# Fitting a nanobody to IorB, mutation by mutation

How do you grip a surface that mixes greasy side chains, positive charges and bare backbone? Hydrocarbon wants to be covered, while a polar group stripped of water needs a new partner. This site on IorB, a subunit of archaeal indolepyruvate oxidoreductase, poses both problems to a nanobody.

Target sequence: MKYNIQLVGVGGQGVLLASTVLGNAAVSEGLEVAMSEVHGMAQRGGSVQCSVRFGHEIYSPLIPAGGADLLLGFEPAETLRNITSVSQNSFIITNTSPIIPISVSIGQGVYPPLDEILDALRSVNEKVIAIDATARAIEAGRAITANAVLIGAIAAVKGFPLSRQRVLDALLDAVPTKAQDVNIRAFDLGYNEVKDR

Starting nanobody: EVQLLESGGGLVQPGGSLRLSCAASGFTPRIYFSSWVRQAPGKGPEWVSGIIDNSGVTYYADSVKGRFTISRDNSKNTLYLQMNSLRAEDTAVYYCAKELLDNDFGDDEEYRGQGTLVTVSS

Residues are numbered sequentially along each chain, not by an antibody scheme. Every structure and outcome here is a computer prediction, with no experiment to confirm it.

At the start, the binder's CDR2 loop lies against target P98 to I100 and D132 to I138. CDR1 touches several hydrophobic residues, while CDR3 meets target R44, R142 and the glycine-rich loop around G12. Mutations always refer to the binder, and each mutant is built from, and compared with, the best design so far.

## N54S

Q: What's N54S likely to do to binding?

A: Likely diminish it, according to the prediction. Binder N54 rests against target I99 and I100 and hydrogen-bonds to the I100 backbone. The shorter serine only grazes them, which probably explains the drop. Binder D102 also loses its salt bridge to target R44. The starting design stays.

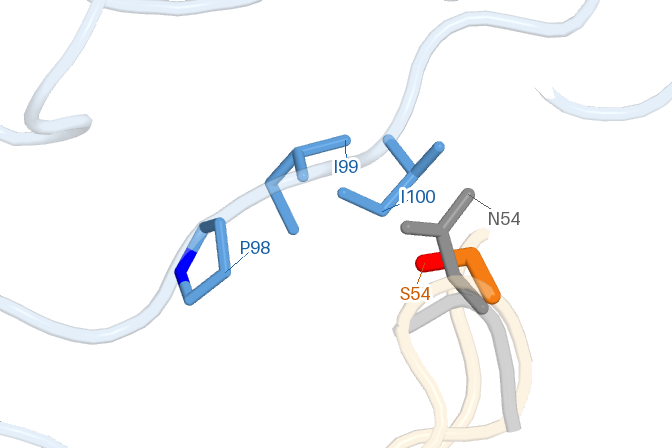
N54S beside target P98, I99 and I100, with the old side chain gray, the new one orange and the target's residues blue. Throughout, dashed lines are the polar contacts of just the one model drawn; the description keeps to bonds found in a majority of the models.

## F105W

Q: Is binding increased, decreased or unchanged by F105W?

A: Predicted binding is increased. In CDR3, F105 sits among target L17, N147, A148, I151, L171 and V175. Tryptophan keeps V175 but otherwise settles against target I144, T145, P176 and A179, where its broader ring may cover the surface better. F105W is carried forward.

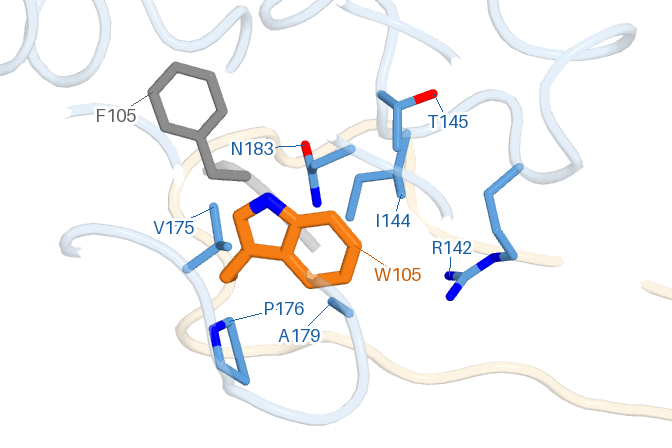
F105W near target I144, T145, V175, P176 and A179, with the old binder laid onto the new pose.

## E110Y

Q: Up, down or flat: how does E110Y affect binding?

A: About flat, as modelled. This CDR3 position gives up its salt bridge with target R142, though tyrosine still lies against the arginine. Meanwhile, binder E99 gains a hydrogen bond to the target I144 backbone, and binder D108 pairs with target K178. Gains and losses may cancel, and the mutant is not kept.

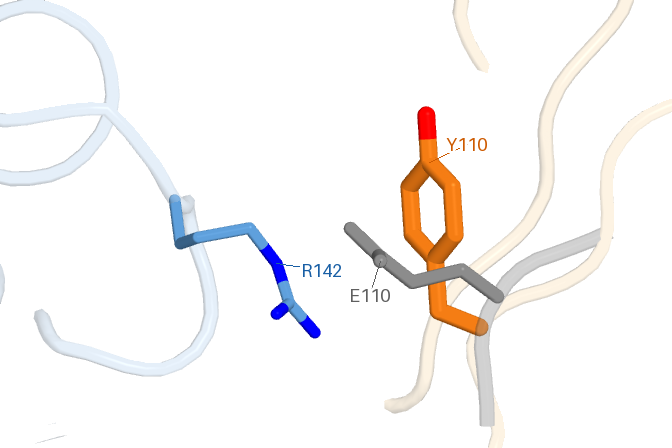
E110Y beside target R142.

## Y59W/L101N

Q: Does Y59W/L101N improve binding, or is it a liability?

A: It's predicted to be a large liability. Binder Y59, in CDR2, hydrogen-bonds to target D132 and covers T134, A135 and I138. Binder L101, in CDR3, touches target A143. The mutant cannot be placed reliably, so its contacts are unknown. Losing either the tyrosine's fit or the leucine's hydrophobic contact could be responsible, and both mutations are dropped.

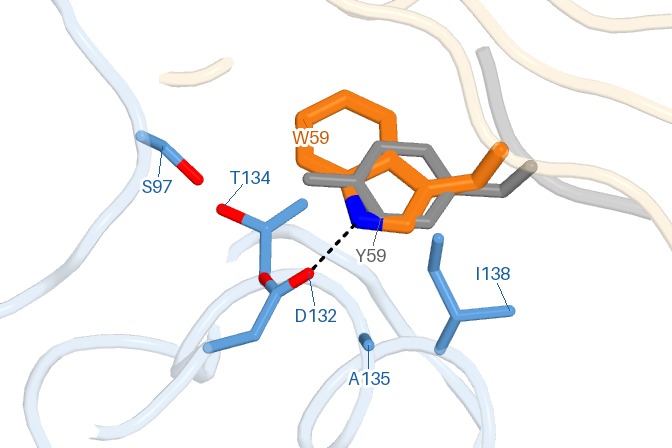
Y59W with target D132, T134, A135 and I138.

## E99Y/W105H

Q: Does E99Y/W105H affect how the nanobody binds?

A: It seems to: computed binding weakens sharply. In CDR3, the mutations remove the charge that pairs with target R142 and shrink the ring lying against target I144, V175 and P176. No trustworthy pose emerges, and this pair alone cannot divide the blame. Neither is kept.

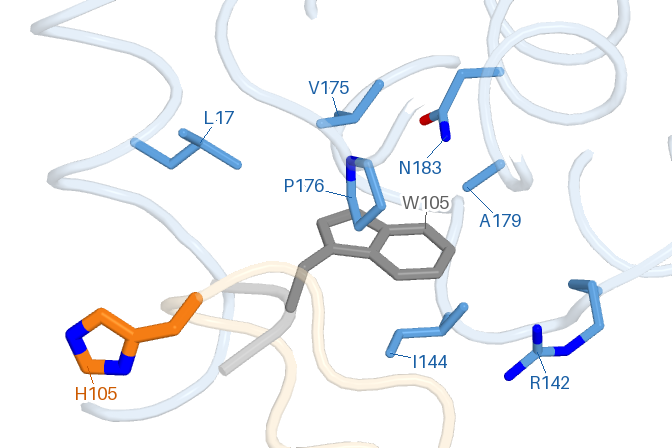
W105H near target I144, V175, P176 and A179, with the mutant laid onto the earlier design's pose.

## S55F/V57I

Q: Would S55F/V57I be preferred over the best design so far?

A: No, the existing design is expected to bind far better, and it stays. In CDR2, I57 touches target P98 just as valine does. F55, however, trades serine's contacts with target P98 and I100 for target S105, and neighboring binder N54 loses its packing and backbone hydrogen bond. The bulky ring may pry the loop away, though it is not tested alone.

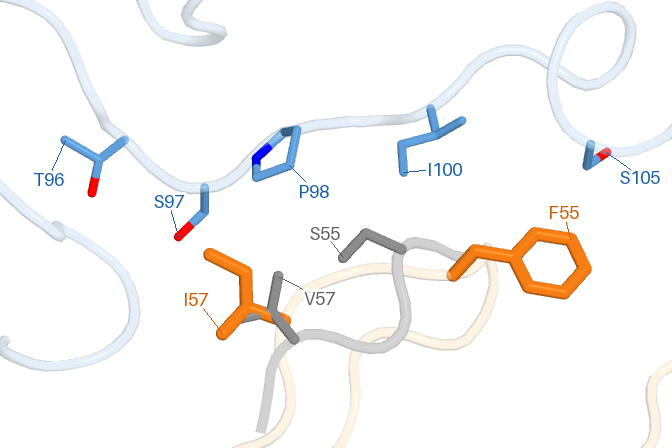
S55F/V57I with target P98, I100 and S105.

## R30N/N54D

Q: What's R30N/N54D likely to do to binding?

A: The prediction is that binding diminishes. In CDR1, R30N removes a positive charge near target R44 while still touching it, which sounds helpful. In CDR2, D54 keeps the hydrogen bond to the target I100 backbone but loses I99, and binder N103 loses its backbone bond to target G12. Those losses may outweigh any relief from repulsion. The pair is set aside.

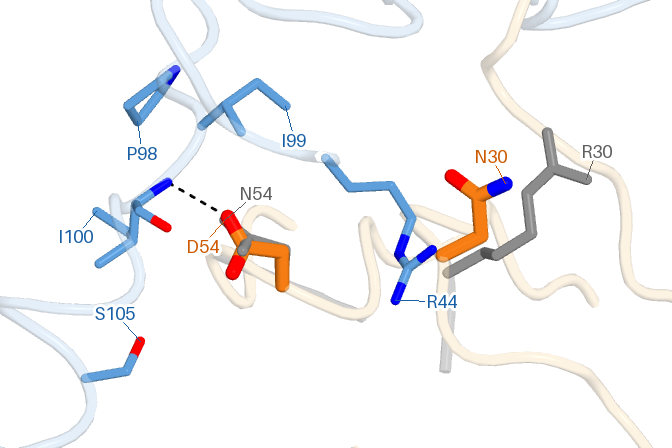
R30N/N54D with target R44, I99 and I100.

## Y59L/L100Y

Q: Is binding increased, decreased or unchanged by Y59L/L100Y?

A: Greatly decreased, as modelled. Leucine lacks the aromatic ring of binder Y59 and the hydroxyl that can bond to target D132. In CDR3, tyrosine replaces a leucine that only brushes target I144. The mutant's pose is too uncertain to show which change matters, and neither is retained.

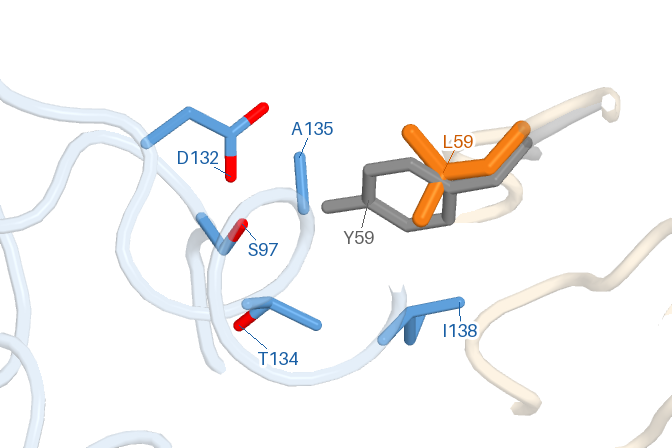
Y59L with target D132, T134, A135 and I138.

## F33N

Q: Up, down or flat: where does F33N send binding?

A: Far down, in the prediction. Binder F33, in CDR1, spans target I138 and A143. Asparagine reaches only A143, and binder I31 also loses touch with target I99. New hydrogen bonds from binder Y59 and E99 do not compensate, suggesting that this patch needs a sizeable hydrophobic cover. F33 stays.

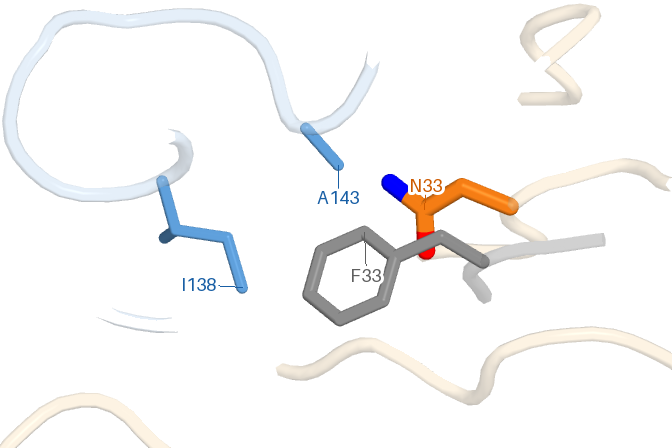
F33N beside target I138 and A143.

## E99F

Q: Is E99F an improvement or a liability?

A: A severe liability for predicted binding. Phenylalanine cannot replace the salt bridge from this CDR3 glutamate to target R142, and the mutant finds no dependable pose. As the only mutation, E99F is responsible, plausibly through lost charge, added bulk or both. That also fits the result for E99Y/W105H. E99 stays.

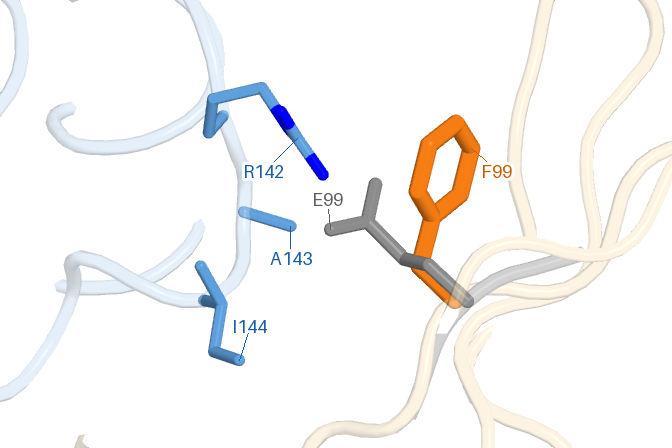
E99F with target R142, A143 and I144.

## Y59M/W105H

Q: Does Y59M/W105H change how the nanobody binds?

A: Apparently so: modelled binding becomes much weaker. Methionine cannot reproduce binder Y59's hydrogen bond to target D132, and histidine offers target V175 and P176 less hydrophobic surface than tryptophan. Without a credible pose, both explanations remain guesses. The mutant is discarded.

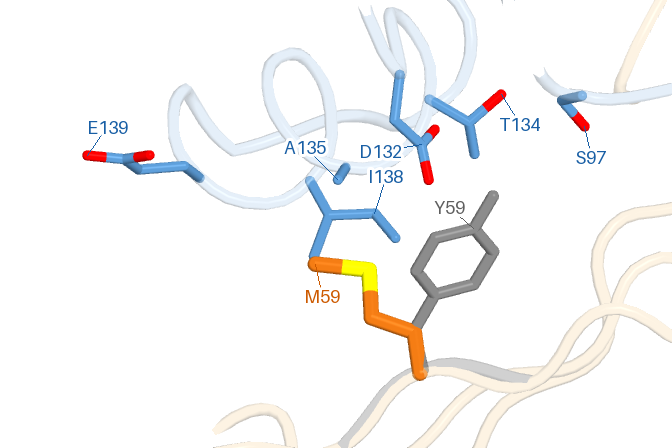
Y59M near target D132, T134, A135 and I138, with the mutant laid onto the earlier design's pose.

## G106Q/E110Y

Q: Would G106Q/E110Y be preferred for engaging the target?

A: Yes, it is predicted to bind better. In CDR3, G106 has no consistent contact, whereas glutamine lies against target I144, T145 and N147 and hydrogen-bonds to N147 and N183. Binder Y110 again touches target R142 without a salt bridge. Binder E99 gains contacts with target R142 and I144, while binder W105 leaves target I144, T145 and V175.

Because E110Y alone is about neutral, the glutamine probably drives the gain, though the two could cooperate. Both are carried forward.

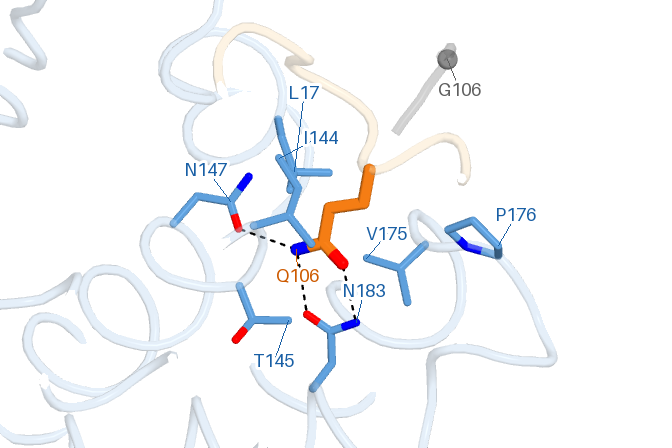
G106Q near target I144, T145, N147 and N183, with the old binder laid onto the new pose.

## S55Y/Q106N

Q: What's S55Y/Q106N likely to do to binding?

A: It is expected to diminish it greatly. Asparagine is one carbon shorter than glutamine and holds none of binder Q106's contacts. Binder Y55 meets target I99, where serine only skims P98 and I100. The pose shifts, and binder N54 again loses its bond to target I100, echoing the S55F mutant. Short reach and excess bulk may both contribute, and neither mutation is kept.

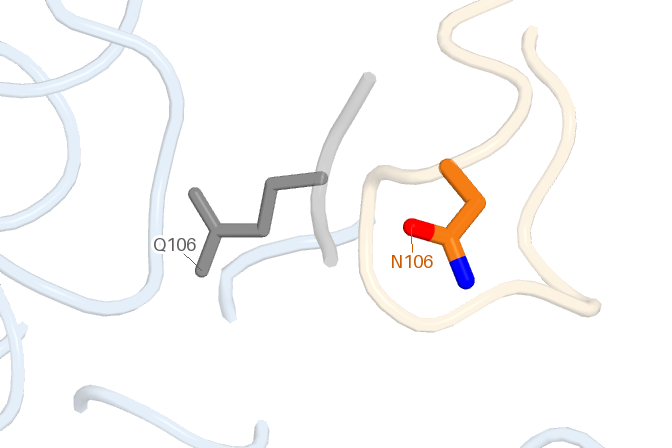
Q106N with the old binder laid onto the new pose and no target residue close enough to draw.

## V57T/D104E

Q: Does V57T/D104E leave binding increased, decreased or unchanged?

A: Increased, as computed. Binder position 57 makes only glancing contact with target P98, before and after. In CDR3, D104 hydrogen-bonds to the backbone of target G14, but the longer E104 bonds to the backbone of G12, G14, V15, L16 and L17.

Here the target's glycine-rich loop runs into a helix, an arrangement whose exposed NH groups often cradle a negative charge. That makes D104E the likelier contributor, although it is not tested alone. Binder D108 loses its salt bridge to target R142, but both mutations are carried forward.

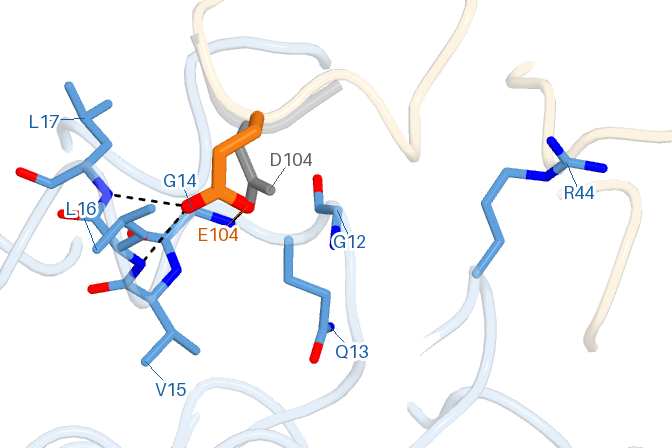
D104E beside target G12, G14, V15, L16 and L17.

## E104D/W105F

Q: Up, down or flat: how does E104D/W105F affect binding?

A: Predicted binding goes steeply down. Binder D104 keeps the bond to target G14 and gains one to N147, but loses the rest of glutamate's backbone network. Binder W105 by now rests on target L16, L17 and T20, and phenylalanine misses T20. Both smaller side chains seem to fall short, though their effects cannot be separated. Neither reversal is kept.

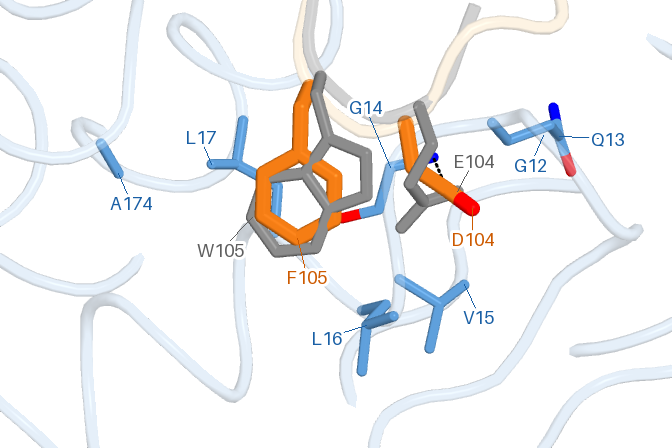
E104D/W105F with target G12, G14, V15, L16 and L17.

## The resulting design

The overall best design is V57T/D104E/F105W/G106Q/E110Y. Its interface is confidently modelled, and it is predicted to bind far better than the start.

Final sequence: EVQLLESGGGLVQPGGSLRLSCAASGFTPRIYFSSWVRQAPGKGPEWVSGIIDNSGTTYYADSVKGRFTISRDNSKNTLYLQMNSLRAEDTAVYYCAKELLDNEWQDDEYYRGQGTLVTVSS

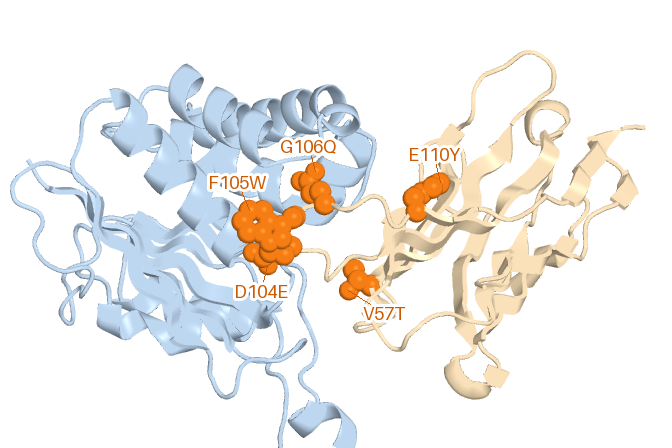
The whole final complex, with the target pale blue, the binder pale orange and the side chains that differ from the start as orange spheres.

## What this target wants

In the binder's CDR3, the predictions favor polar side chains with reach: glutamate at 104 for the target backbone from G12 to L17, glutamine at 106 for target N147 and N183, and glutamate at 99 for target R142. They also favor tryptophan at 105, although its partners shift as the design changes. Binder position 110 accepts either glutamate or tyrosine, so not every salt bridge appears essential.

Elsewhere, they favor keeping binder F33 over target I138 and A143, and binder N54 against target I99 and I100. Binder Y59, with its ring and its bond to target D132, also looks worth keeping, though every replacement comes with a second mutation.

The clearest changes to avoid in the binder are F33N, E99F and, less severely, N54S. Paired mutants add more tentative warnings against aromatic bulk at 55, smaller rings at 105, and shorter side chains at 104 and 106. At this site, the predictions suggest that a polar group helps only if its side chain is long enough to deliver it.